The site on this bacterial ChrR-like cupin domain-containing protein posed a mixed chemical problem. A binder had to satisfy exposed backbone along a strand, accommodate several acidic side chains, and cover hydrophobic surface between a loop and a helix. All structures and binding outcomes here were predicted by a model, and none was measured.

Target: MTSTRTAETPLHSFDDRNMRWYRLGDFEHFVFAMLDVDTEKLIVDFILKFPAHEQIFLHRHLALTNTLVVQGEHRLYEPDGSLQEIRPVGSYTSSPPGAPHREGAGDGGGVVFYSVRGKDGVLFEGLDEDLSVNVTLSLDDFVGAYEEQKKAR

Starting 88-residue minibinder: MSLKGKISVKVVDKEGNVKLVEAKGKESPLRKVFSDETVEILKRIAEEGSEISPELKEELEKALEKEGYKLKNLFVLGPSTFPLAPEQ

In silico complex, binder last:
Amino acid sequence: MTSTRTAETPLHSFDDRNMRWYRLGDFEHFVFAMLDVDTEKLIVDFILKFPAHEQIFLHRHLALTNTLVVQGEHRLYEPDGSLQEIRPVGSYTSSPPGAPHREGAGDGGGVVFYSVRGKDGVLFEGLDEDLSVNVTLSLDDFVGAYEEQKKAR
Amino acid sequence: MSLKGKISVKVVDKEGNVKLVEAKGKESPLRKVFSDETVEILKRIAEEGSEISPELKEELEKALEKEGYKLKNLFVLGPSTFPLAPEQ
């Protein structure tokens, strides 16, 4: 339920300058914030901020992932770091689980909303250069991250 | 006795074999592979969260070396993810 006849306070009011940003473990080249998690419907919503000129670790998505570029520019890269795609602000993309890639932003950085949907268990695999797995991130890991984020306020 | 948070440890042995050990909430997956000394260090690392001191990482590397491992990757998603927004 959410009735259009009742005023609801937004869970988040996005303004990058007013957001509290967190690290997700010791991952480099992005900061993040949890926005919501629903373990019954299998939905994880979070937002990433990429600094300019950096690429994050090689990874693969194991679940359907919807993205919206909120600020700047989102860039996708092949595992070798070569540019795959540029997604300008306002781009909405729905991506099935797929091949390994890297992500980042252009010269002005980027802020990207992610909604990961429809899968329990492992949602991401962080990969080494030989494509062997370095780390897994599961739905329950995002539940834990969200709970810790709320305590940090 | 429980493990706070999640830790992923990737090591290589002297023969070049790679092992990935992940543990969350329970320390037994770590104890199946690593010595008690190494497990206690990993528990301290997991409790500290995303910022691992160089001293504690060195302790881990030394303990792993005693049992024939070289650290390849270490990831921690601990009970604390305190905000350290990068200076831009």
């Amino acid at each position: 339920m959410t009735s259009t006849r009742t005023a609801e306070t937004p869970l988040h009011s996005f303004d990058d300058r007013n957001m509290r940003w967190y690290r997700l473990g010791d991952f480099e080249h992005f900061v993040f914030a949890m926005l919501d998690v629903d373990t019954e419907k299998l939905i994880v919503d979070f937002i990433l901020k990429f600094p300019a000129h950096e690429q994050i670790f090689l990874h693969r998505h194991l679940a359907l992932t919807n993205t919206l570029v909120v600020q700047g520019e989102h860039r996708l890269y092949e595992p070798d770091g070569s540019l795959q795609e540029i997604r300008p602000v306002g781009s909405y993309t729905s991506s099935p689980p797929g091949a390994p890639h890297r992500e980042g932003a252009g010269d002005g950085g980027g802020v990207v909303f992610y909604s990961v949907r429809g899968k329990d268990g492992v949602l991401f695999e962080g990969l080494d250069e030989d494509l062997s797995v370095n780390v897994t991130l599961s739905l329950d890991d995002f539940v834990g991250a969200y709970e810790e984020q709320k305590k940090a306020r | 006795m429980s493990l706070k948070g999640k830790i992923s440890v990737k090591v290589v042995d002297k023969e070049g074999n790679v092992k990935l050990v992940e543990a969350k909430g329970k320390e037994s997956p770590l104890r199946k592979v690593f010595s008690d000394e190494t497990v206690e260090i990993l528990k301290r690392i997991a409790e500290e969260g995303s910022e691992i001191s160089p001293e504690l990482k060195e302790e881990l590397e030394k303990a792993l070396e005693k049992e024939g491992y070289k650290l390849k990757n270490l990831f921690v998603l601990g009970p604390s993810t305190f905000p350290l927004a990068p200076e831009q």

The starting binder met the target with three strands and a following loop, and served as the first baseline. Residues below are the binder's unless identified as the target's.

## Round 1: K6R/K10R/E51L

K6 hydrogen-bonded to target T136 and paired with target D141. K10 paired with target D128 and hydrogen-bonded to target S132 and N134, while E51 made no lasting contact. Predicted binding showed a large loss against the baseline. The model could not place the variant reliably. Arginine keeps lysine's charge, so its shape may have mattered, but no mutation could be blamed individually.

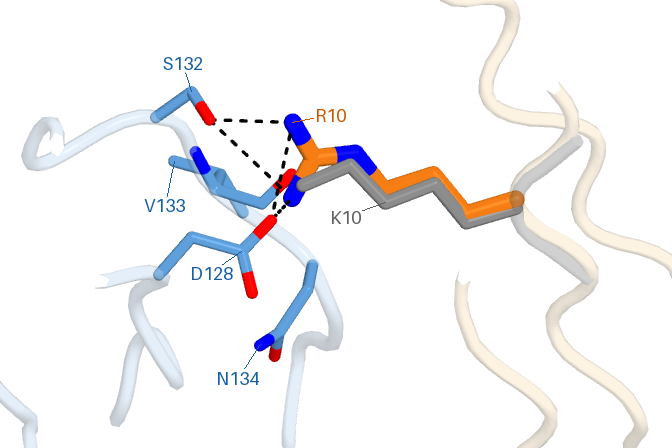
K10R near target D128, S132, V133 and N134, with the old side chain gray, the new one orange and target residues blue. In every panel, a dashed line is a polar contact in that particular model; only those that persist from model to model count as bonds in the text.

## Round 2: E22V

E22, on the second strand, hydrogen-bonded to both the backbone and side chain of target T136. For E22V, predicted binding was far lower. Valine kept no persistent contact, and its inability to accept those hydrogen bonds probably explained the loss.

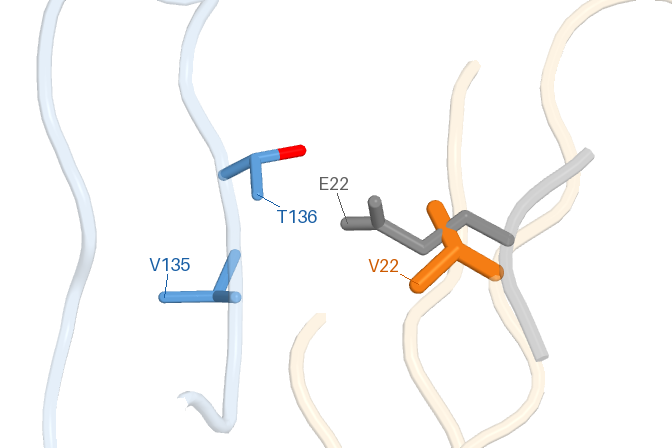
E22V beside target V135 and T136.

## Round 3: K6E/L20A/S50L

K6 held target T136 and D141, L20 lay against target V133 and N134, and loop residue S50 grazed target G25 and D26. By the model's account, these mutations probably impaired binding severely. No dependable complex emerged. Repulsion from target D141 and lost leucine packing were both plausible causes.

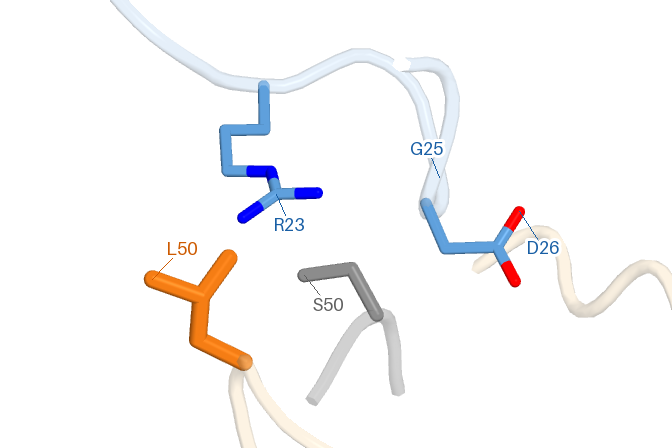
S50L near target R23, G25 and D26, with the variant superposed on the earlier pose.

## Round 4: L20F

L20 covered target V133 and N134 from the second strand. With phenylalanine there, computed binding was about level with the baseline, which was retained. The ring kept both contacts and also reached target V135, suggesting room for a larger hydrophobic group but little reward for it.

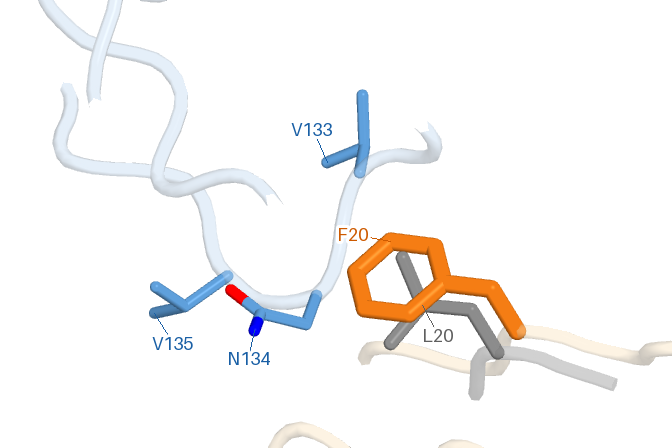
L20F with target V133, N134 and V135.

## Round 5: K10T/P86I/Q88M

K10 engaged target D128, S132 and N134. In the tail, P86 had no regular partner and Q88 brushed target K49. Predicted binding held roughly steady, and the mutations were set aside. T10 gave up lysine's polar bonds, but K72 formed salt bridges with target D128 and D130, I86 made a backbone hydrogen bond with target W21, and M88 rested on target K49. These gains may have offset the loss.

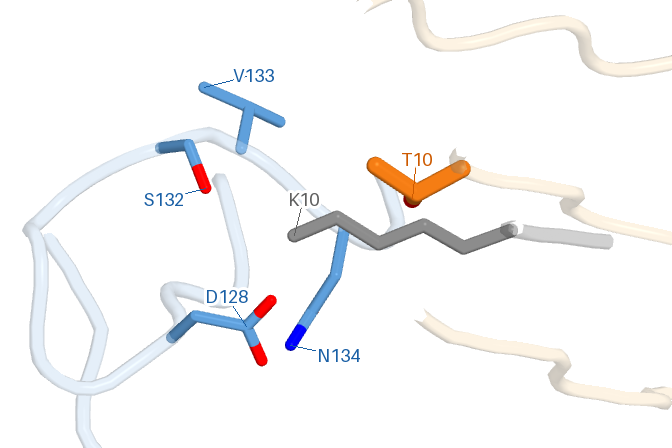
K10T facing target D128, S132, V133 and N134.

## Round 6: L20Q/N73T/P86M

L20 contacted target V133 and N134, third-strand N73 also met target N134, and P86 was largely free. The prediction was that this set weakened binding. T73 preserved its contact and M86 found target V31, but Q20 only skimmed leucine's former partners, making lost hydrophobic packing a reasonable suspect.

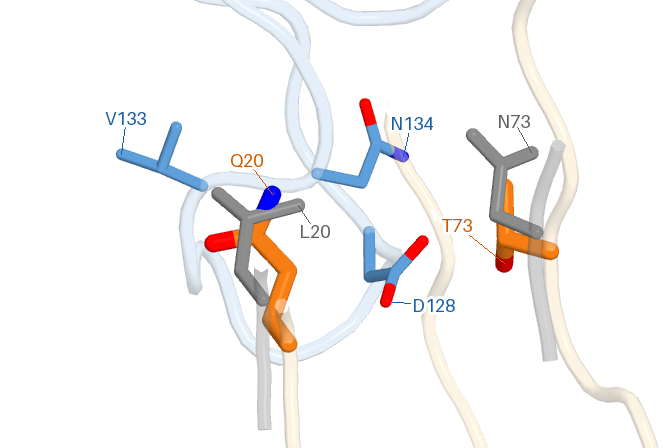
L20Q and N73T near target D128, V133 and N134.

## Round 7: L20V/F75Y/L77Y

L20 sat on target V133 and N134, F75 on target G25, F27 and V135, and L77 on target L24 and D141. Modelled binding fell far below the baseline, and the binder's position became uncertain. The new hydroxyls may have been costly to bury, though their effect could not be separated from that of L20V.

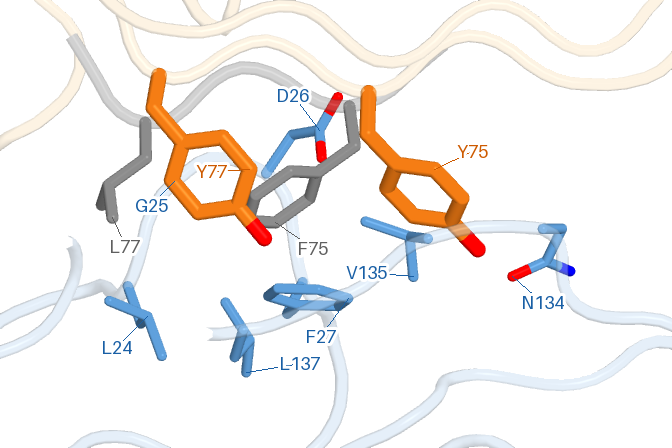
F75Y and L77Y among target L24, G25, D26, F27, N134, V135 and L137.

## Round 8: L20V

Here only the leucine over target V133 and N134 changed. For L20V, predicted binding was lower. The binder shifted, and S8 gained a hydrogen bond to the backbone of target N134, but valine scarcely reached either original partner. It was probably too short.

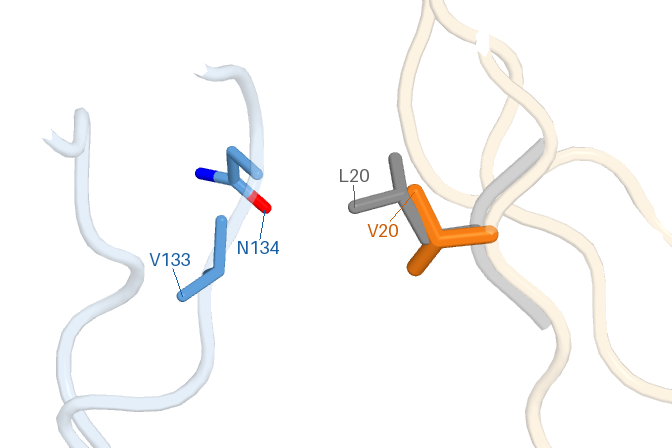
L20V beside target V133 and N134.

## Round 9: L74I/V76E/P83Q

On the third strand, L74 brushed target D26, and V76 brushed target G25 and D26. P83 lay on target Y22. In the model, these changes probably made little difference to binding, so the baseline stood. Q83 made a backbone hydrogen bond with target R23, while I74 and E76 stayed peripheral, which may explain the tolerance.

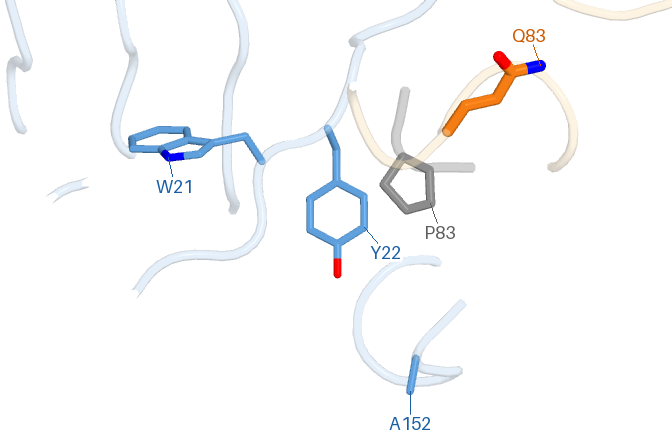
P83Q with target W21, Y22 and A152.

## Round 10: K6R/K10A/F82Q

K6 engaged target T136 and D141, K10 engaged target D128, S132 and N134, and F82 grazed target Y22. The result was a predicted loss of binding relative to the baseline. R6 kept its salt bridge, A10 lost contact and Q82 remained marginal. The binder moved, and K24 let go of target D140. K72 again reached target D128 and D130, apparently too little to compensate for the wider disruption.

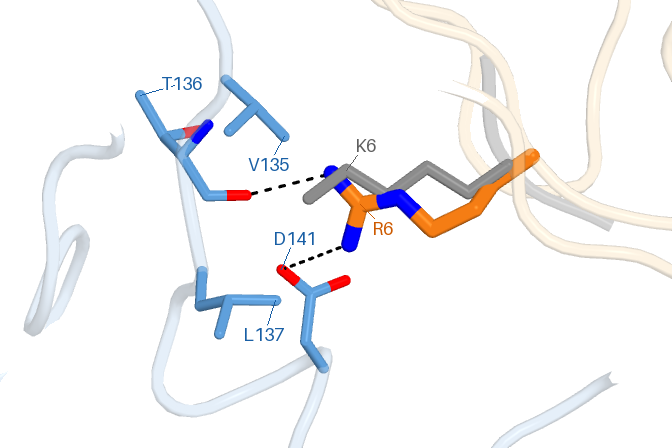
K6R near target V135, T136, L137 and D141, with the old binder superposed on the new pose.

## Round 11: K10R/S50K/Q88F

K10 bonded to target D128, S132 and N134, S50 skimmed target G25 and D26, and Q88 skimmed target K49. Computed binding was much lower, with no reliable arrangement to inspect. K10R had also featured in round 1, which cast suspicion on it without isolating it.

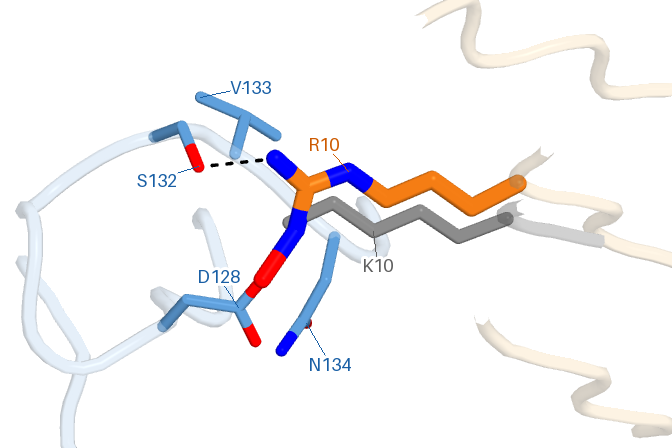
K10R alongside target D128, S132, V133 and N134.

## Round 12: I52R

I52 occupied a loop and made no sustained target contact. According to the model, I52R probably improved binding, and it became the new baseline. Arginine made no sustained contact either, so direct contacts did not explain the gain. Longer-range attraction to the acidic site was one possibility.

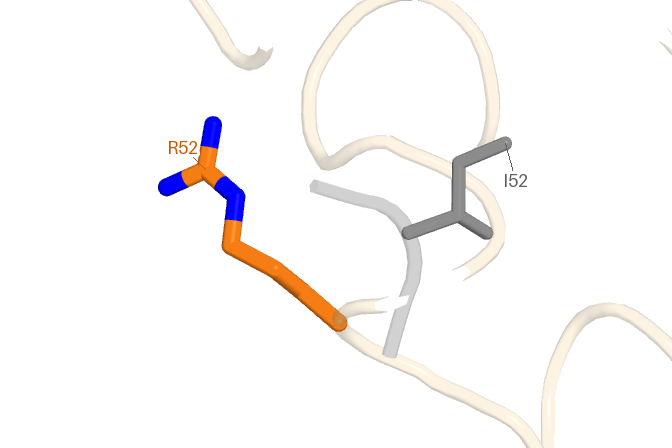
I52R, with no target residue near enough to draw.

## Round 13: S8I/T81I/P83I

In the I52R baseline, S8 touched target V135, while loop residues T81 and P83 touched target G25 and R23, respectively. Predicted binding fell short of that baseline. I8 kept its partner, I81 moved to target A145 and E148, and I83 loosened its contact. E22 and K24 lost their hydrogen bonds to the target backbone, perhaps outweighing any added packing.

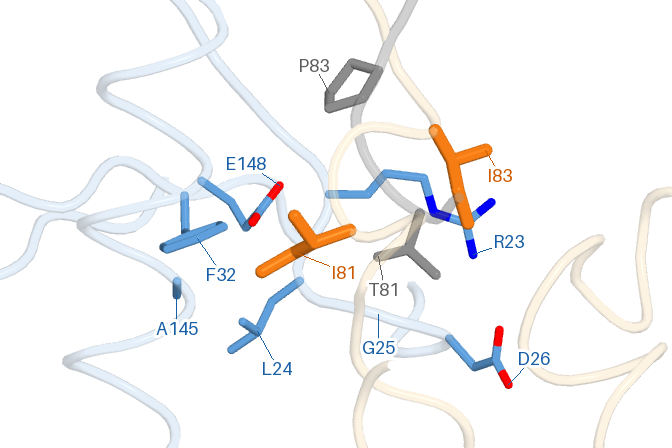
T81I and P83I with target R23, L24, G25, D26, F32, A145 and E148.

## Round 14: G78Y

G78, in the loop after the third strand, had no consistent partner. For G78Y, modelled binding was about the same, and the baseline was kept. The tyrosine also found no consistent partner, which probably explained its small effect.

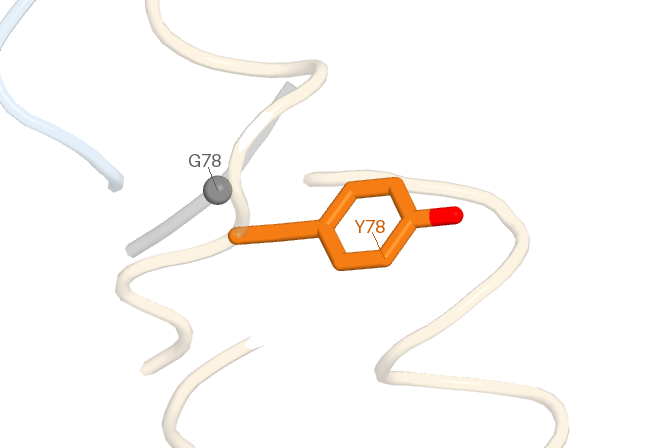
G78Y, with no target residue within drawing range.

## Round 15: L20V

The leucine against target V133 and N134 was shortened again, now with R52 present. L20V was predicted to impair binding and was not retained. As in round 8, valine made only glancing contact, and a new bond from S8 to the backbone of target N134 apparently could not make up for it.

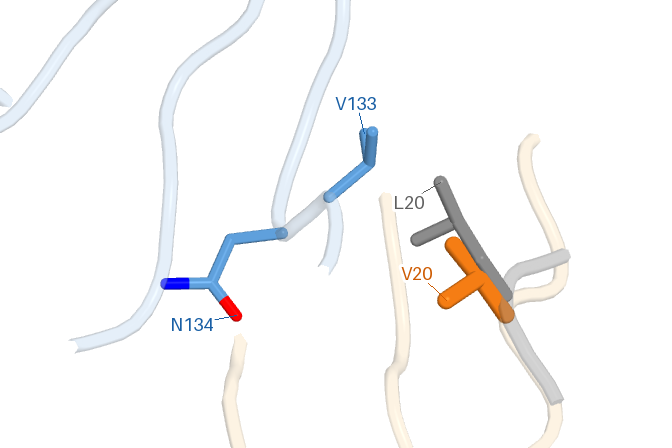
L20V next to target V133 and N134.

## Round 16: S50A/G78Y/S80L

S50 grazed target D26, while neither G78 nor S80 held a lasting contact in this baseline. Predicted binding showed a gain, and all three mutations were carried forward.

The binder shifted, bringing A50 onto target G25. L80 nestled among target Y22, L24, F32, E148 and Q149. Y78 lay along the target helix at G144, A145 and E148, and hydrogen-bonded to the backbone of target D141 and A145. L77 added a backbone hydrogen bond with target G25. Filling the space between the target's loop and helix probably helped. Since G78Y alone had been neutral, its contacts seemed to depend on one or both accompanying mutations.

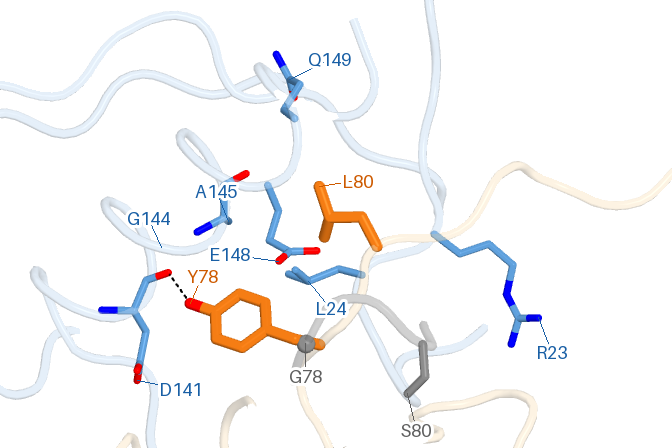
S80L and G78Y with target R23, L24, D141, G144, A145, E148 and Q149, with the old binder superposed on the new pose.

## What the predictions favored

The best design carried S50A/I52R/G78Y/S80L and was predicted to bind far better than the start, with a confidently modelled interface.

Final sequence: MSLKGKISVKVVDKEGNVKLVEAKGKESPLRKVFSDETVEILKRIAEEGAERSPELKEELEKALEKEGYKLKNLFVLYPLTFPLAPEQ

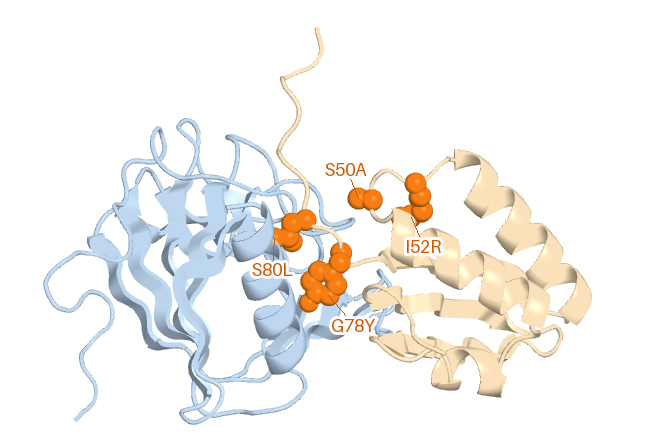
The final complex, with the target pale blue, the binder pale orange and the changed side chains as orange spheres.

On the polar side of the site, the predictions favored a hydrogen-bond acceptor at position 22, where glutamate met target T136, and lysines at 6 and 24 facing the target's D140 and D141 patch. In the final model, K10 and K72 paired with target D128, and R52 reached target D26. K10 was dispensable in one combination. Position 20 called for a hydrophobic side chain with the reach of leucine or phenylalanine.

On the hydrophobic side, they favored F75 and L77 around target F27, together with a small residue at 50, tyrosine at 78 along the target helix, and leucine at 80 between helix and loop. Backbone hydrogen bonds from V76, L77 and T81 tied this segment to the target loop.

The clearest substitutions to avoid were valine at 20 or 22. Arginine at 10, an acid at 6 and tyrosines at 75 and 77 also deserved caution, though each appeared only alongside other mutations.